Engineer: The target is a YlbF family regulator from Bacillota. Its mostly helical site mixes greasy side chains with charged and polar ones, so a binder must cover the former without stranding the latter away from water.

The target sequence is: MDAILQMTQELAYKLQSDSRFIRVQLAQSAADQDEQLQKMIEEFNLKRAELSEEMAKEDREEAKIQRLDAEIREIYTKAMENENMKAYREAKDELDRLVSQMVTILTASARGEDPDSVQESGCGSSCAGCAGCH

The starting minibinder, 79 residues long, is: PRFFDPAARKAEYSVKDLILLVEEFLLGVMPISAKQVAEEGRDLVELIDDLYRRTSSEEEKREARELRRQVLAAVRAAQ

Predicted complex (target, then binder):
């Protein structure tokens, strides 16, 4: 195996033992065991399916579509207040930030930039391409 | 429960319908699994691309491209 790819596999193993990865795994497990949260997610998904089904009908009722949309957004709000959902979101955000930094460092290195000078993720304050400039 | 049941899907969706469906999809990214996000995203991209092919409106083509970008970005973020 290529030396660069072998080091990349070692990095991947290190990532899976990192506390940020472990927190996501633990938070996912806690969320999966939260019966109230899982019922909210199930209701959320059922209402979304009902909305999609109504929108596909030839004689669809616009009032029903508006009601379902409002109910879905209400369930979403309640789910986001759940403590296990909040813990999962926080853990996932932290892991995603780490992975974004890793991708930014590797991408900058591939362009010939100094890896030590790289900051946070690629569409930050220095990103000339995010707004379509150039 | 599937967000897009192939048996219940209508043949054509308006740009207004797709805006609502994409908004509802984006809400679902956090509470649902990465596999489900990828499946729903693929279905939405098919519907958006169908609109893009059917319309002669440049405004609708621009909207379809933006909706497609949002869906694909959400799928990538959920990976």

Analyst: The structures and binding effects here may be believable, but all are computed and none is measured. Each step makes one replacement in the incumbent, the best binder so far, and is judged against it.

Engineer: What does A to D at position 8 do?

Analyst: A8, in a binder loop, only grazes target A56. Predicted binding is essentially unchanged, and the start remains the incumbent. The aspartate finds no lasting partner, and binder K10 moves away from target A56 and R60. Position 8 seems to contribute little.

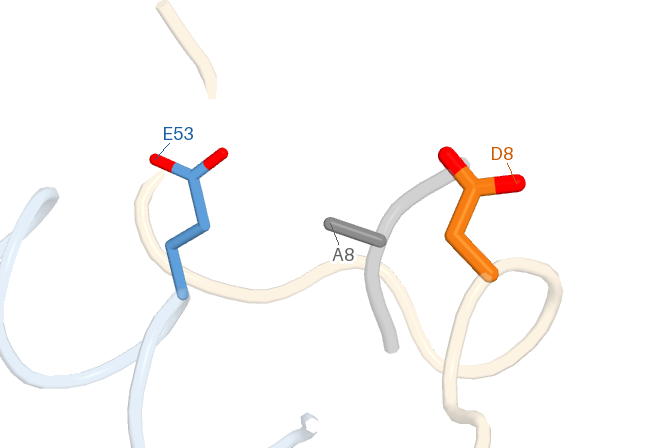
A to D at position 8 near target E53, with the old side chain gray, the new one orange and target residues blue. Each close-up shows one of several predicted models, with close polar atoms joined by dashes; some don't hold up in repeat predictions, and the text doesn't count them.

Engineer: And P to A at position 31?

Analyst: P31, in the binder's first helix, rests against target I41 and F44. The predicted gain is large, and this becomes the incumbent. Alanine keeps the F44 contact and adds a backbone hydrogen bond with target N45, while binder K10 no longer sits near the like charge of target R60. Proline constrains the backbone and lacks an amide hydrogen, so removing it probably lets the helix settle better.

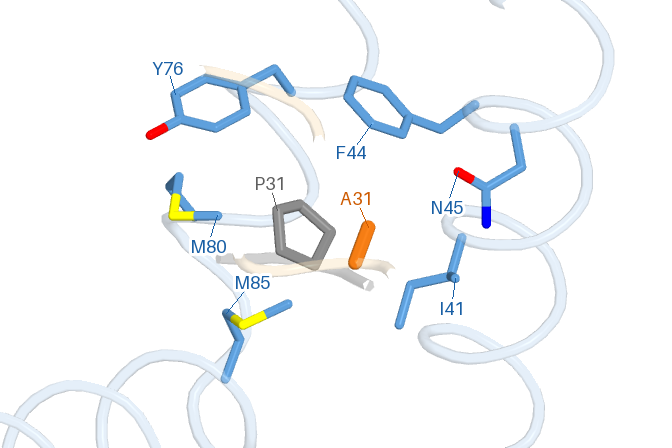
P to A at position 31, with target residues including I41, F44 and N45.

Engineer: What about D to Y at position 17?

Analyst: D17, on the first helix, touches target M55 and forms a salt bridge with target R60. Computed binding goes down sharply. Tyrosine reaches target M55, R60 and I65 and hydrogen bonds to E62, but the bridge to R60 is gone, and binder A31 leaves target F44. New contacts, here and elsewhere, apparently cannot make up for that charge pair.

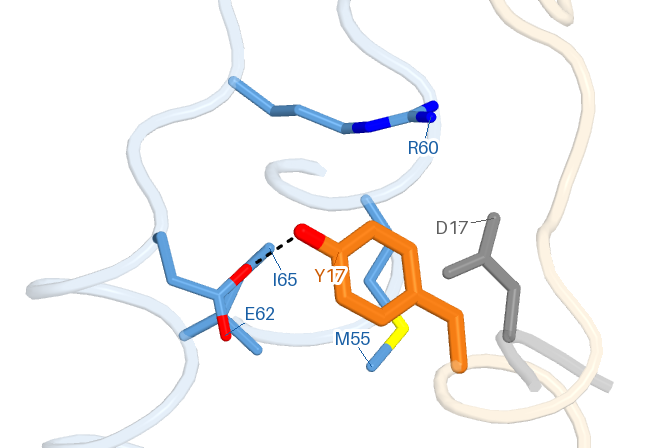
D to Y at position 17, with target M55, R60, E62 and I65.

Engineer: How does F to H at position 4 fare?

Analyst: This loop phenylalanine lies against target S52. Predicted affinity is lower with histidine. It hydrogen bonds to the same serine, but a polar bond that competes with water may be worth less than the packing it displaces.

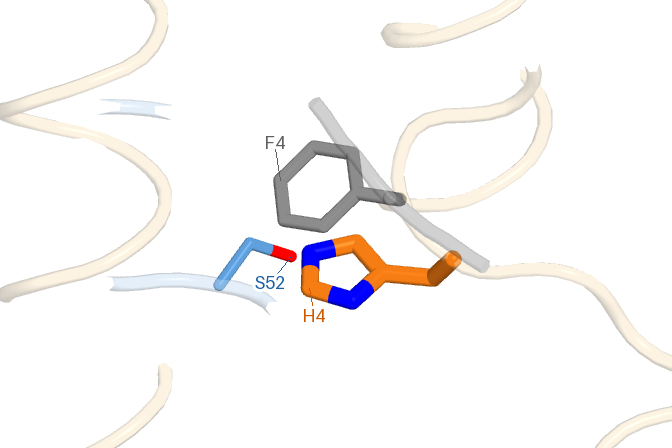
F to H at position 4, beside target S52.

Engineer: And L to S at position 21?

Analyst: L21, on the first helix, leans on target M55. The replacement brings a large predicted loss. Serine hardly reaches the methionine, and binder E24 loses a backbone hydrogen bond with target R48. A small polar group likely leaves this greasy spot poorly covered.

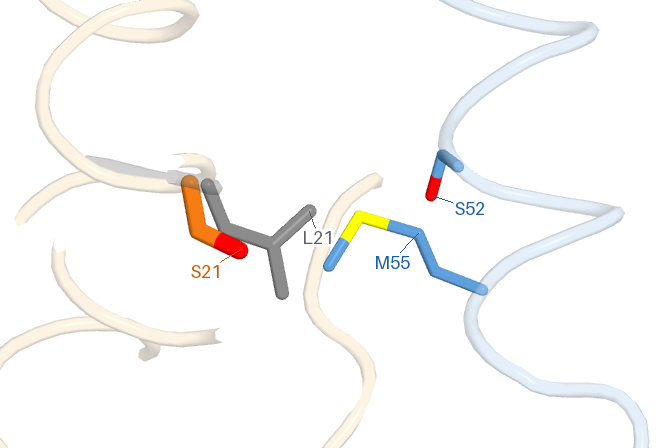
L to S at position 21, with target S52 and M55.

Engineer: What happens with I to N at position 32?

Analyst: I32, in the loop after the first helix, brushes target N45 and R48. Computed binding stays about level, so the incumbent stands. Asparagine hydrogen bonds to N45, but binder A31 loses its contacts with target F44 and N45, among other rearrangements. The gains and losses may simply cancel.

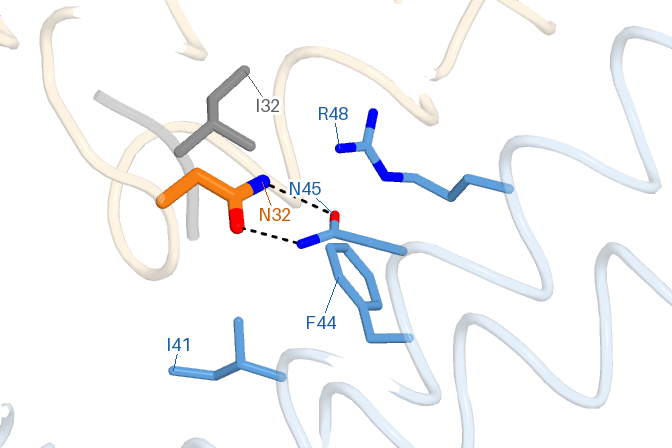
I to N at position 32, with target I41, F44, N45 and R48.

Engineer: What about L to R at position 20?

Analyst: In the incumbent, L20 extends from the first helix to target M55 and D69. Predicted binding is greatly reduced. The variant has no reliable placement on the target, so its contacts cannot be read. Arginine might seem a partner for D69, but it presumably forces a long, charged group into a space suited to leucine.

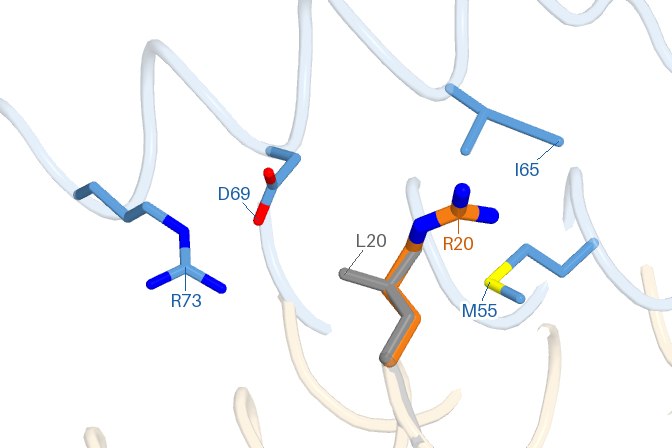
L to R at position 20, overlaid on the incumbent's pose, with target M55, I65, D69 and R73.

Engineer: And E to P at position 23?

Analyst: E23 forms a salt bridge with target R73. Proline is predicted to be very harmful, and no trustworthy bound arrangement emerges. It removes the charge and probably disrupts the middle of the first helix, two effects this step cannot separate.

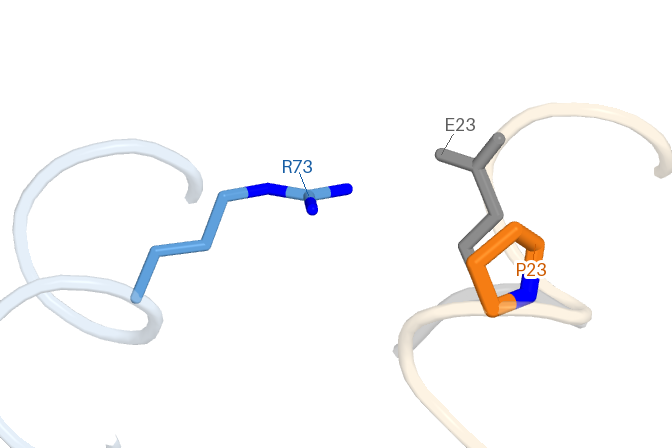
E to P at position 23, overlaid on the incumbent's pose, with target R73.

Engineer: What does G to E at position 28 do?

Analyst: G28, on the first helix, makes only glancing contact with target F44 and R48. Predicted affinity is far lower, and the binder's placement becomes uncertain. Although R48 offers an opposite charge, the helix may pass too close to the target to fit a glutamate.

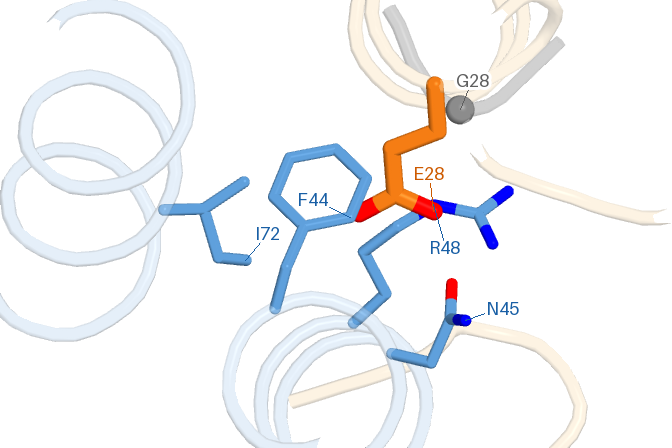
G to E at position 28, overlaid on the incumbent's pose, with target F44, N45, R48 and I72.

Engineer: And G to L at position 28?

Analyst: This replaces the same glycine beside target F44 and R48, and it too gives a large predicted loss. Leucine finds no stable contact, the binder shifts, and its F3 stops packing against target R48 and S52. With both a charged and a greasy side chain faring badly, lack of room is the likelier cause.

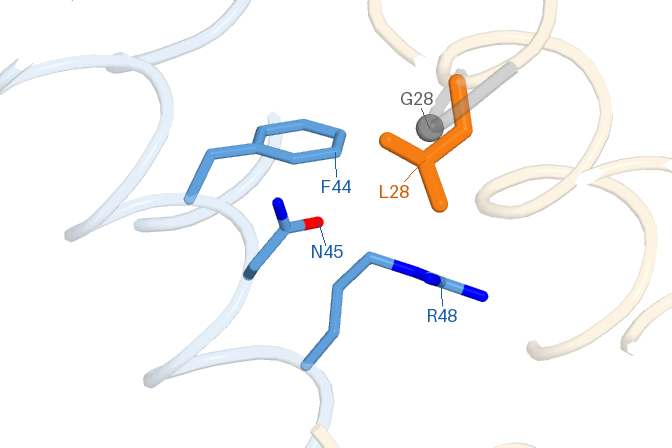
G to L at position 28, with target F44, N45 and R48.

Engineer: How about F to R at position 3?

Analyst: F3, in the binder's opening loop, lies against target R48 and S52 and makes a backbone hydrogen bond with S52. Computed binding goes down. Arginine retains only the packing against S52. An aromatic ring can lie along the target's arginine, whereas a second positive charge is probably unwelcome there.

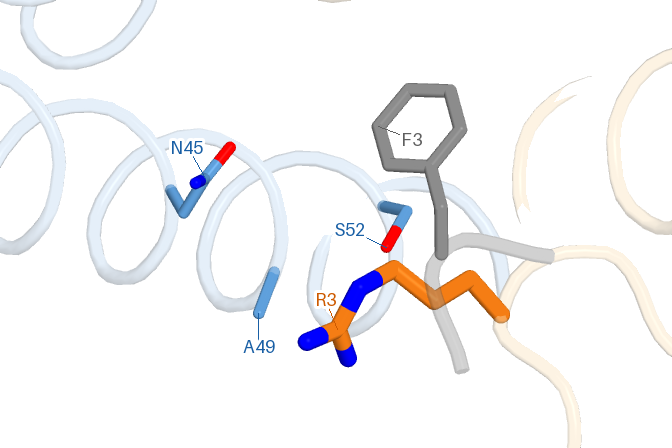
F to R at position 3, with the old binder overlaid on the new pose near target N45, A49 and S52.

Engineer: What about E to I at position 24?

Analyst: E24, on the first helix, touches target L51 and I72 and makes a backbone hydrogen bond with R48, but sits near the negative target D69. Predicted binding is improved, and the new incumbent carries I24 along with A31. Isoleucine nestles against target R48, L51 and I72, and binder L27 gains contact with target F44. The likely benefit is a nonpolar side chain in largely nonpolar surroundings, with the repulsion removed.

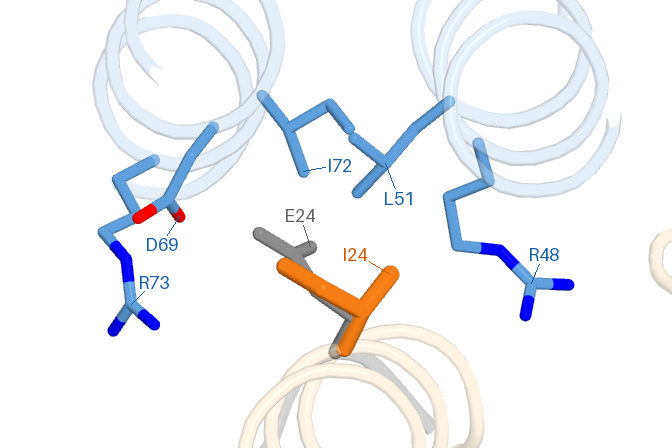
E to I at position 24, with target R48, L51, D69, I72 and R73.

Engineer: And F to Y at position 25?

Analyst: F25, on the same helix, just skims target R48. The replacement is predicted to be harmless but no help, and it is not kept. Tyrosine skims R48 too, so its hydroxyl appears to add nothing at the interface.

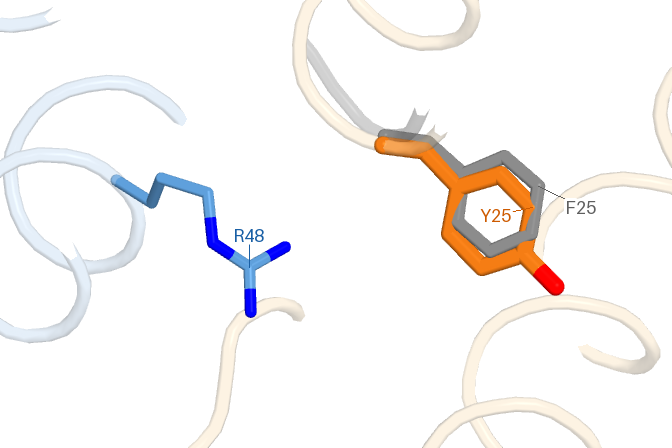
F to Y at position 25, beside target R48.

Engineer: What happens with I to G at position 24?

Analyst: I24 sits among target R48, L51 and I72. With glycine, predicted affinity is much lower. It scarcely meets target F44 and R48, the binder shifts, and the opening loop's contacts rearrange. Glycine lacks the glutamate's charge just as isoleucine does, so this position evidently needs bulk as well. Glycine may also loosen the helix.

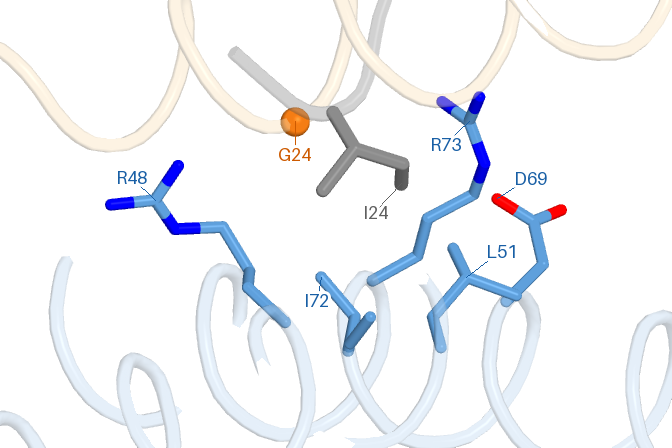
I to G at position 24, with target R48, L51, D69, I72 and R73.

Engineer: And K to L at position 10?

Analyst: In the incumbent, this loop lysine has no persistent contact with the target. Predicted binding is about the same, so lysine stays. Leucine makes no lasting contact either, which suggests that greasiness is of little use without a surface to meet.

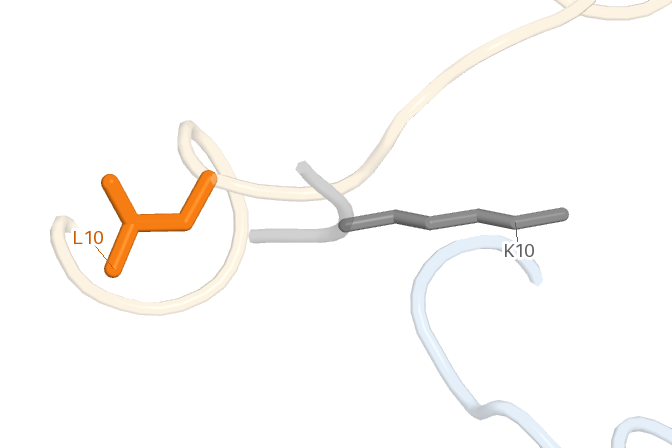
K to L at position 10, with the old binder overlaid on the new pose and no target residue close enough to draw.

Engineer: What does A to F at position 31 do?

Analyst: A31 touches target F44 and has its backbone hydrogen bond with N45. Computed binding goes up, making this the incumbent. The ring reaches a hydrophobic cluster of target I41, F44, Y76, M80 and M85, which probably outweighs losing that bond and the contact between binder I24 and target L51. Since a larger residue fits, proline's drawback seems to lie in its backbone geometry rather than its size.

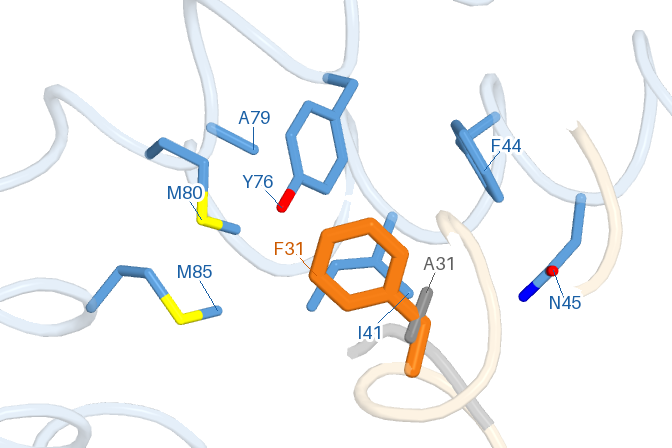
A to F at position 31, with target residues including I41, F44, Y76, M80 and M85.

Engineer: How does E to Y at position 40 fare?

Analyst: E40, on the binder's second helix, forms a salt bridge with target R48. There is no clear predicted gain or loss, and the incumbent holds. Tyrosine lies against R48 instead, while a few contacts elsewhere come and go. Packing can apparently stand in for this charge pair.

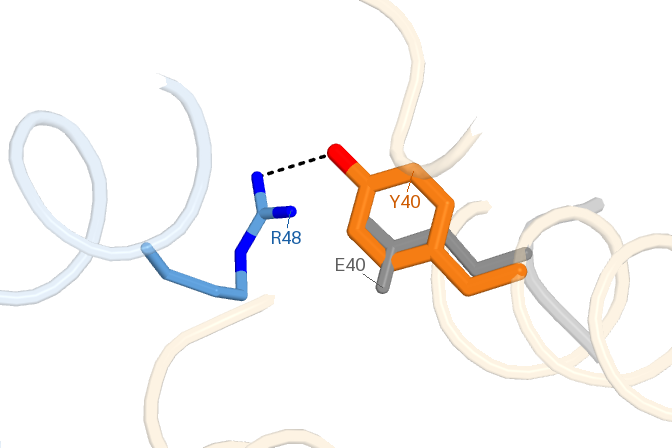
E to Y at position 40, beside target R48.

Engineer: And Y to W at position 13?

Analyst: Y13, in the loop before the first helix, rests on target M55. Predicted affinity hardly moves, so tyrosine is retained. Tryptophan touches target A56 as well as M55, and the contacts do not explain why the extra reach brings nothing.

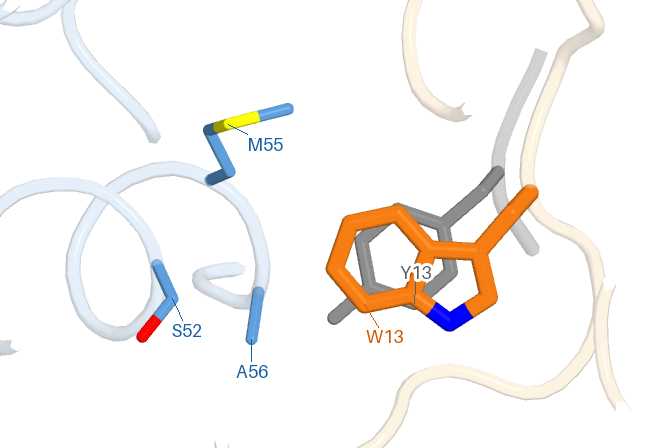
Y to W at position 13, with target S52, M55 and A56.

Engineer: Which design ranks best overall?

Analyst: The one that differs from the start by E to I at position 24 and P to F at position 31, the latter by way of alanine. Its predicted affinity is far higher than the start's, and its interface is modelled with confidence.

Its sequence is: PRFFDPAARKAEYSVKDLILLVEIFLLGVMFISAKQVAEEGRDLVELIDDLYRRTSSEEEKREARELRRQVLAAVRAAQ

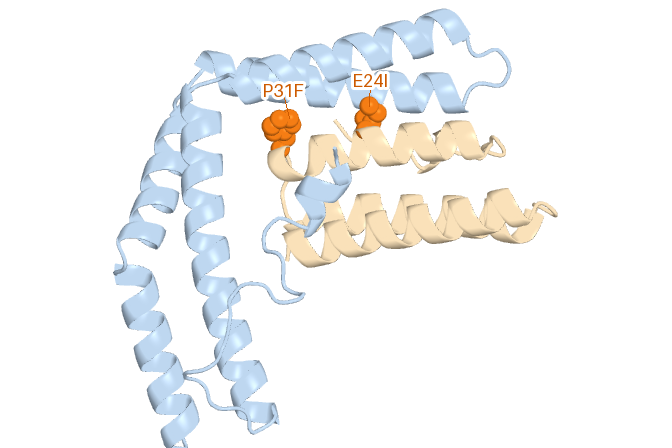
The whole final complex, with the target pale blue, the binder pale orange and the side chains that differ from the start as orange spheres.

Engineer: So what does this target want from a binder?

Analyst: The predictions favor an intact first helix with a hydrophobic face. That means an aromatic ring at binder position 31 for the cluster around target F44, Y76 and M80, a branched nonpolar side chain at 24 against target R48 and I72, and leucines at 20 and 21 over target M55. Binder L27 and M30 extend this face, though no step tests them. Glycine is favored at 28, where space appears tight.

Around that face, they favor acidic residues at binder positions 17 and 23, opposite target R60 and R73, although the evidence at 23 comes only from proline. They also prefer phenylalanine at loop positions 3 and 4. Binder positions 8, 10, 13, 25, 32 and 40 each tolerate the one replacement tried, without predicted benefit.

The predictions argue against proline in the first helix, charge at 20 or 24, very small residues at 21 or 24, bulk at 28, and trading the salt bridge at 17 for a larger side chain merely because it touches more of the target.